Target, an Hpt domain-containing protein from Desulfovibrionaceae: MKGLYPGGEPAGEESRETGAREPATFDPEGARHHMGIDPDGFRRIFDCIWHEVAKRRTLLDEAYEAGDLDRVVLQAHTIKSSAASIGAQALSRAAAVVEQAARDKALGELAAAMVHFHAAKDTLSRLVGIV

Starting design, a 63-residue minibinder: SLEKFLELLRSFGFSEEQLEEFIRFLIEEQGLSEDEIETFDVEDDEHFAYFYDFLAYLVERNQ

Here is the predicted structure of the unmutated complex.
């Protein structure tokens, strides 16, 4: 069951519940089920979204470095939706925090949210084994 | 064009019923006009973002 994913969360998160199942931070099968399409169709959507998220992470970074908060909101919102659609809940939540901080123009919170977002994307990439 | 967008959805395996639902979603949930929808372009990042919103909507509503 865990052959495709490393166990547990990245360093910096504590798991104190022995014997309990890990929280669902990446649940593509659940997403496919709720989307209502067969596995072949979902695999193609997954591949499409995976490449798009990588591209949009670059666009998000460029917007952030340029101080273009409107475009930060746009890219973060799109990543939030695309990550949710493939069951990448941790990444989707990280993107939502970036989106909200940018809407609020809360620059200190935005900087922290960007760090957390990149860490979440890197963690997901290791779990999936795709760049 | 909208037609090319729908062809993309078909290529992923969405049914004609779901394609009709996508159009309704754009109008009813996202508030787009028919004119805006007619100019949809698969290469426009902003137009494509609505597709991801629709996918998230599908995932969340089946909860």
């Amino acid at each position: 069951m865990k052959g495709l994913y490393p166990g547990g969360e990245p360093a910096g998160e504590e798991s104190r519940e022995t014997g309990a199942r890990e929280p669902a931070t990446f649940d593509p099968e659940g997403a496919r089920h709720h989307m209502g399409i067969d596995p072949d169709g979902f695999r193609r959507i997954f591949d499409c979204i995976w490449h798009e998220v990588a591209k949009r992470r670059t666009l998000l970074d460029e917007a952030y470095e340029a101080g273009d908060l409107d475009r930060v909101v746009l890219q973060a919102h799109t990543i939030k939706s695309s990550a949710a659609s493939i069951g990448a809940q941790a990444l989707s939540r990280a993107a939502a925090v970036v989106e909200q901080a940018a809407r609020d123009k809360a620059l200190g919170e935005l900087a922290a949210a960007m760090v957390h977002f990149h860490a979440a994307k890197d963690t997901l990439s290791r779990l999936v084994g795709i760049v | 064009s909208l037609e090319k967008f729908l062809e993309l959805l078909r290529s992923f395996g969405f049914s004609e019923e779901q394609l009709e639902e996508f159009i309704r979603f754009l109008i009813e949930e996202q508030g787009l006009s028919e004119d805006e929808i007619e100019t949809f372009d698969v290469e426009d990042d902003e137009h494509f973002a609505y597709f991801y919103d629709f996918l998230a909507y599908l995932v969340e509503r089946n909860q």

The site was a mostly helical surface with a hydrophobic patch, formed by target M35, I37, I45 and I49, and a more polar stretch running from H77 to S85. Binder F12, in helix 1, and F14, in the following loop, lay against the hydrophobic patch. Helix 4 supplied most of the remaining interface, with Y52, L55 and V59 resting on the target and D53 hydrogen-bonding to target H77 and S81. All structures and outcomes described here were computed, not measured in experiments.

The first replacement, L55R, changed a helix 4 leucine that lay against target M35 and S85. The variant ranked far worse than the starting design, and no reliable complex was predicted. A long, charged side chain was probably hard to accommodate beside the methionine.

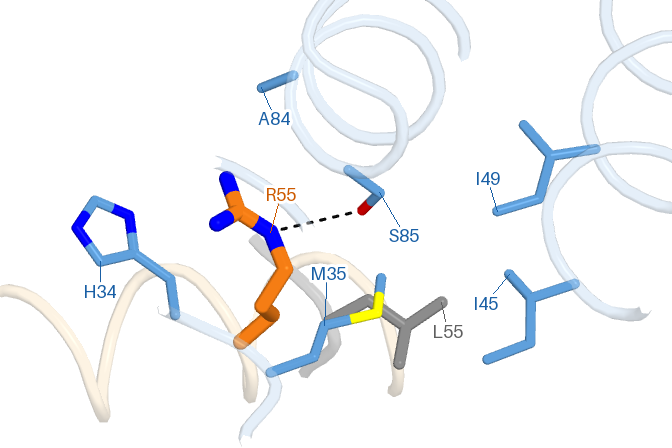
L55R is shown with the old side chain in gray, the new one in orange and target residues, including M35, I45 and S85, in blue. Dashes in these pictures mark polar contacts in a single prediction; a bond that most other predictions lack is treated as absent in the text.

Y50R replaced a helix 4 tyrosine that had no consistent contact with the target. This variant ranked better and became the working design. The arginine made no regular contact either, but binder D45 gained a salt bridge to target K55 and binder F51 met target I45, while binder Y52 left target T78. The benefit was presumably indirect.

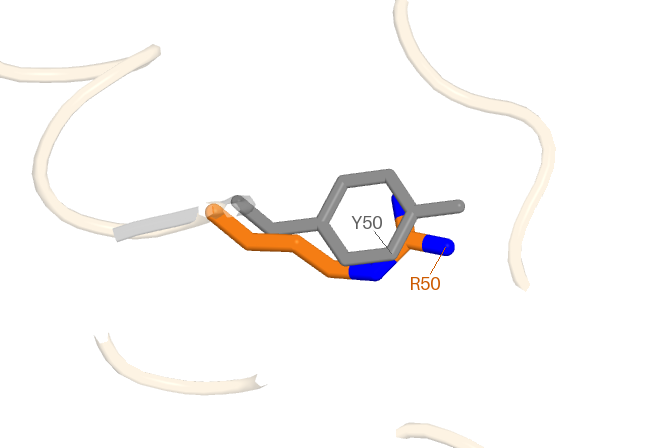
Y50R is shown with no target residue near enough to draw.

D45K, D53H and V59S were combined in helix 4. D45 had bonded to target K55 and R56, D53 to target H77 and S81, and V59 had nestled among target A31, H34, M35 and S85. The combination ranked far worse and yielded no convincing binding mode. Charge reversal, altered hydrogen bonding or the loss of hydrophobic surface could each have been responsible.

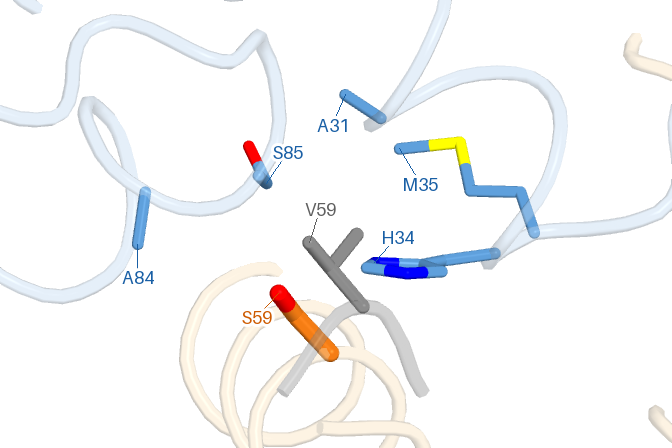
V59S is shown among target A31, H34, M35 and S85.

L55N altered the leucine touching target M35, I45 and S85, while N62Q lengthened a loop residue beside target H34. Together they ranked far worse. Binder Q62 still reached H34, and N55 kept M35 and S85 but lost I45. As with arginine, polarity at position 55 was the likely problem, although the two replacements were not separated.

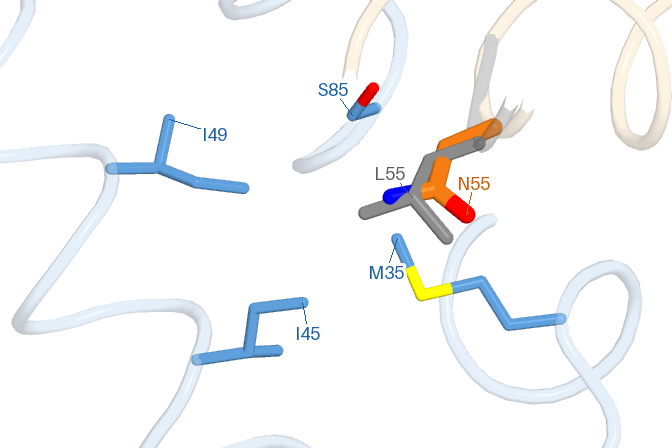
L55N is shown beside target M35, I45 and S85.

In helix 1, F12D exchanged the ring lying on target R44 and I45 for a short acid. The result ranked far worse. Aspartate retained only the I45 contact and formed no salt bridge with R44, and binder F51 lost its contact with I45. This spot apparently needed nonpolar coverage more than a complementary charge.

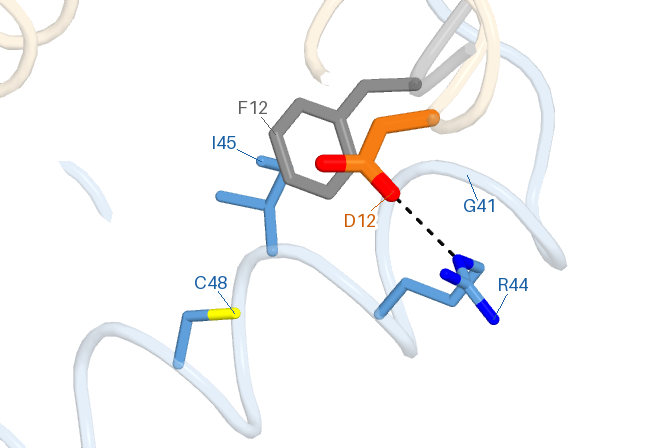
F12D is shown with target R44, I45 and C48.

Another helix 4 variant carried E46A, D53F and A56R. E46 had only grazed target R56, whereas D53 had hydrogen-bonded to target H77 and S81, and A56 had sat against that same serine. It ranked far worse, and the binder could not be placed with confidence. Phenylalanine could not supply the aspartate's hydrogen bonds, and two bulky side chains may have crowded S81.

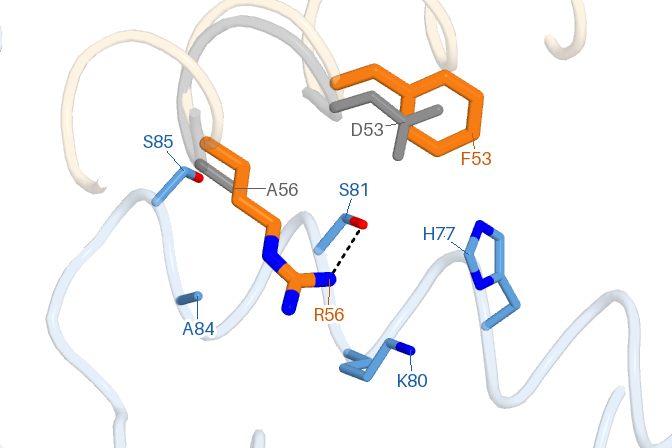
A56R and D53F are shown near target H77, K80 and S81.

D53L changed only the hydrogen-bonding partner of target H77 and S81. It ranked far worse than the working design. Leucine merely brushed S81, and contacts from binder F14 to target M35 and from binder F51 to target I45 disappeared. Because leucine resembles aspartate in shape, the result pointed to the polar bonds as the important feature.

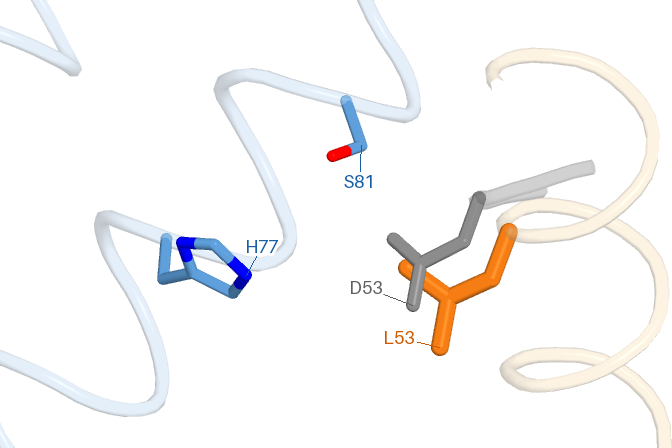
D53L is shown opposite target H77 and S81.

F51M substituted a flexible side chain for the helix 4 ring touching target I45. The ranking was essentially unchanged, so F51 was kept. Methionine had no persistent contact, but others appeared, including binder F12 with target C48 and binder Y52 with target T78, perhaps offsetting the loss.

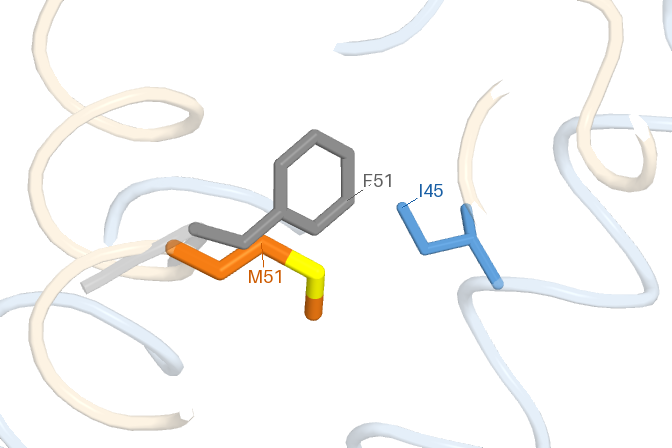
F51M is shown next to target I45.

V42I, at a loop position without regular target contact, was paired with Y52F, which removed the hydroxyl from a ring lying on target I49, E52 and S82. The pair ranked better, and both were carried forward. I42 stayed off the target, while F52 added contacts with target T78 and S81. Binder D45 also left the like-charged target E52, switched its salt bridge from K55 to R56 and bonded to Q75. The less polar ring may have seated better, though its contribution was not isolated.

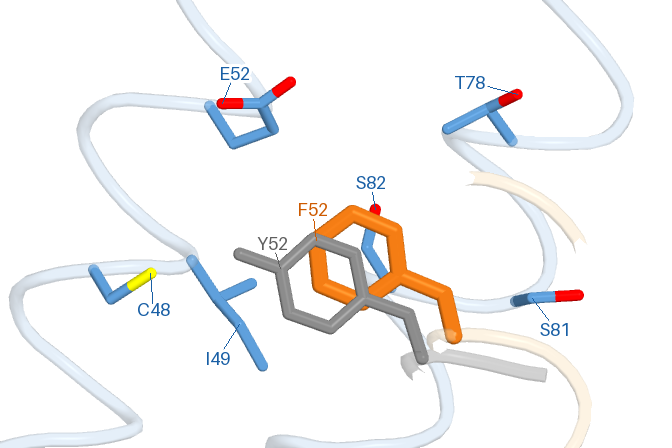
Y52F is shown among target I49, E52, T78, S81 and S82.

F12W, L55H and N62T came next. F12 had covered target R44, I45 and C48, L55 had touched target M35, and N62 had touched target H34. This variant ranked far worse, with no dependable model of the complex. A polar residue at 55 was again suspect, as was the larger ring at 12.

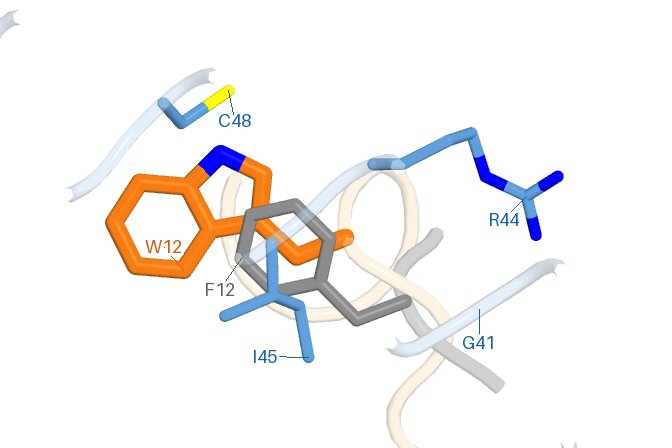
F12W is shown with target R44, I45 and C48.

F52N removed the ring spanning target I49, E52, T78, S81 and S82, and V59H replaced the valine against target A31, M35 and S85. The two ranked far worse and left the binder's placement uncertain. Making two hydrophobic contact points polar probably undermined the seating of helix 4.

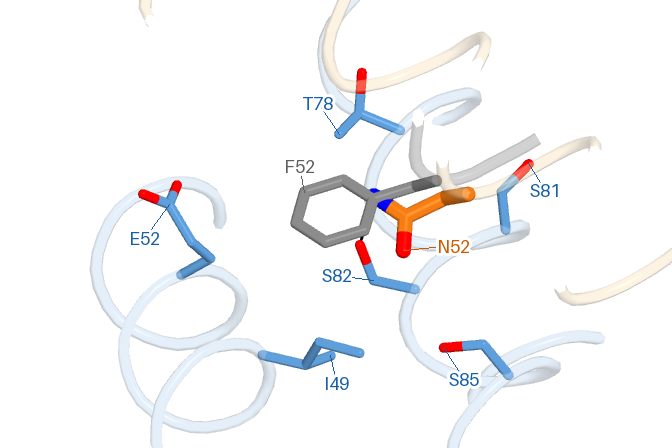
F52N is shown near target I49, E52 and S82.

D45Q neutralized the helix 4 aspartate that formed a salt bridge with target R56 and a hydrogen bond with Q75. It ranked better and entered the working design. Glutamine gave up the salt bridge but still lay against R56, made a backbone hydrogen bond with it and kept the bond to Q75. A neutral amide may have suited a surface that also carried the acidic target E52.

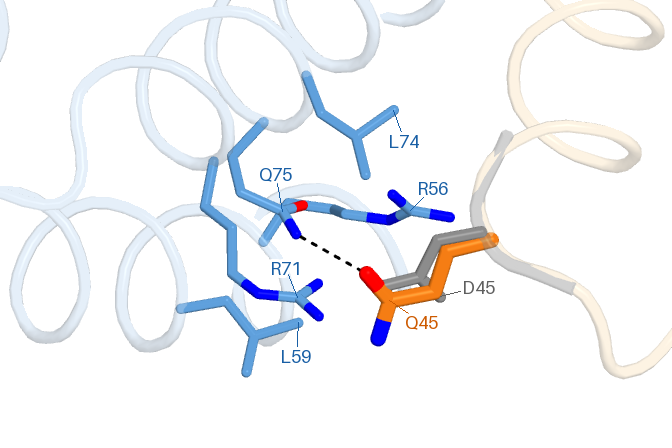
D45Q is shown with target R56, L74 and Q75.

F14V shortened the loop residue covering target M35, I37 and I45, and was joined by V59H at the valine beside target A31, M35 and S85. The variant ranked far worse, and no trustworthy arrangement emerged. Both replacements plausibly disturbed the packing around M35, so neither could be blamed alone.

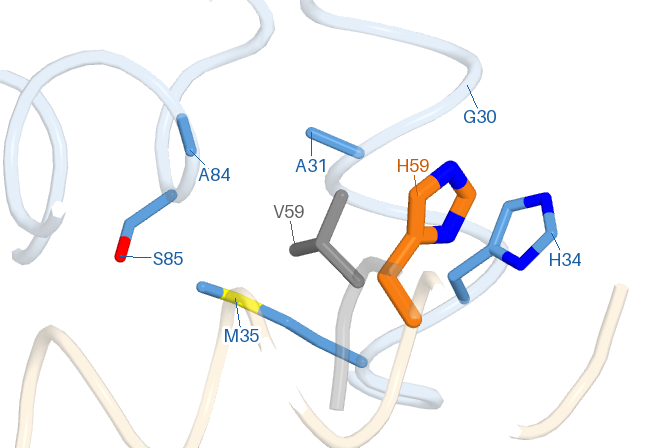
V59H, with the variant laid onto the earlier design's pose, is shown near target A31, H34 and M35.

In helix 3, T39N changed a threonine with no lasting target contact. It ranked about level with the working design and was not retained. Asparagine likewise stayed off the target, consistent with a mild polar exchange outside the interface.

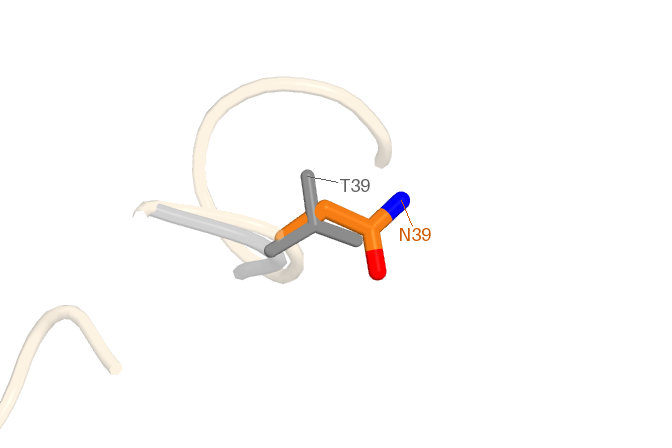
T39N is shown without any target residue in drawing range.

F48H replaced a helix 4 phenylalanine resting on target E52. The ranking hardly moved, and the working design stayed as it was. Histidine made only glancing contact with target R56, suggesting that the original contact had contributed little.

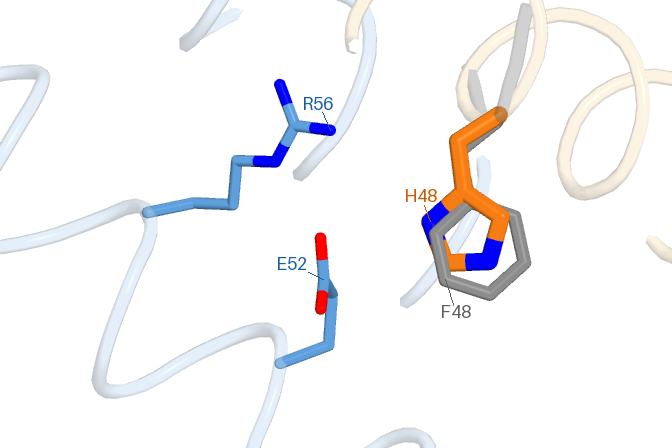
F48H is shown beside target E52 and R56.

K4E reversed a helix 1 charge away from the interface, while F12W enlarged the ring on target R44, I45 and C48. This pair ranked far worse. E4 remained out of contact and tryptophan kept the same partners, but binder F14 lost target M35 and binder E46 lost target L74. The larger ring may have shifted the binder, although an effect of K4E could not be excluded.

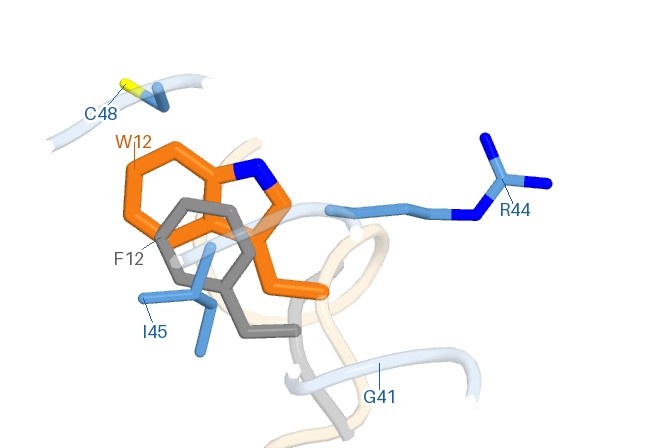
F12W is shown against target G41, R44, I45 and C48.

F48L, L58M and V59L were all hydrophobic exchanges in helix 4. F48 had touched target E52, L58 had skimmed target H34, and V59 had fitted against target A31, M35 and S85. The set ranked far worse. L48 made only faint contacts and M58 reached M35, but binder L59 met only H34. Since position 48 had tolerated histidine, loss of the valine's close fit was a likely cause.

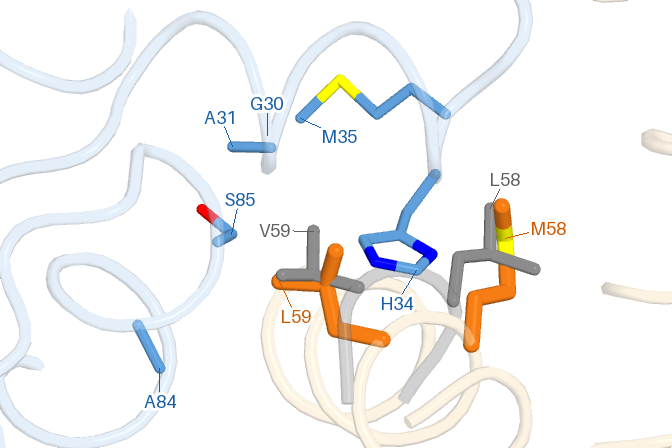
V59L and L58M are shown with target A31, H34, M35 and S85.

F5H changed a helix 1 residue with no regular target contact, and came with F48M and A49S, whose original side chains touched target E52 and T78, respectively. The variant ranked better, and all three replacements were kept. S49 added a hydrogen bond to T78, M48 only grazed target R56, and H5 stayed clear, while binder F52 lost target T78 and S81. The new hydroxyl offered a plausible explanation, but it was not tested alone.

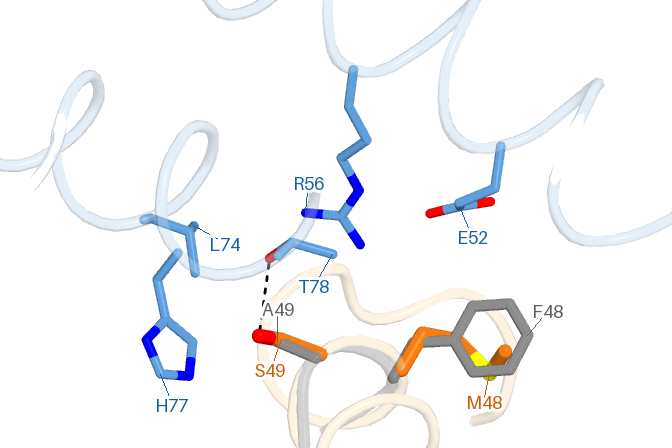
A49S and F48M are shown near target E52, R56 and T78.

That variant was the best overall. Carrying F5H, V42I, D45Q, F48M, A49S, Y50R and Y52F, it ranked far better than the starting design, and its interface was predicted with confidence.

Final design: SLEKHLELLRSFGFSEEQLEEFIRFLIEEQGLSEDEIETFDIEDQEHMSRFFDFLAYLVERNQ

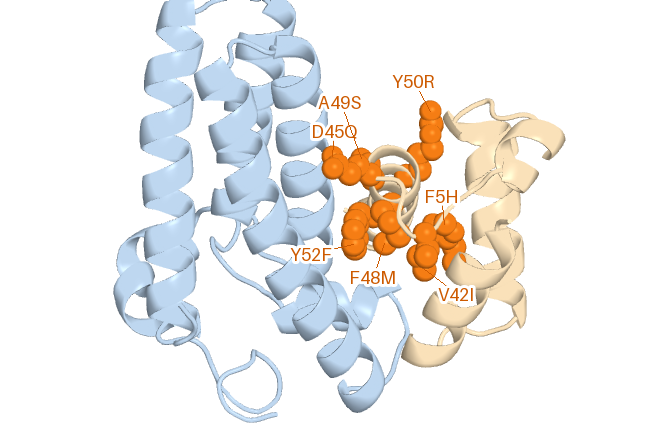
The final complex is shown with the target in pale blue, the binder in pale orange and the side chains that differ from the start as orange spheres.

The predictions favored a binder that covered the target's hydrophobic patch with well-fitted nonpolar side chains: F12 and F14 around target I45, L55 and the compact V59 against target M35, and F52 against target I49. Along the polar part of the site, they favored D53 for target H77 and S81, a neutral Q45 for target R56 and Q75, and possibly a small hydroxyl at 49 for target T78. Single replacements supported the choices at binder positions 12, 45, 53 and 55, as well as arginine at the noncontacting position 50, whereas the evidence for 14, 49, 52 and 59 came only from combinations.

Binder positions 39, 48 and 51 tolerated some change. The predictions argued against charge or polarity at the hydrophobic anchors and against a nonpolar residue at 53, and, less conclusively, against shrinking 14 or enlarging 12, 56 or 59.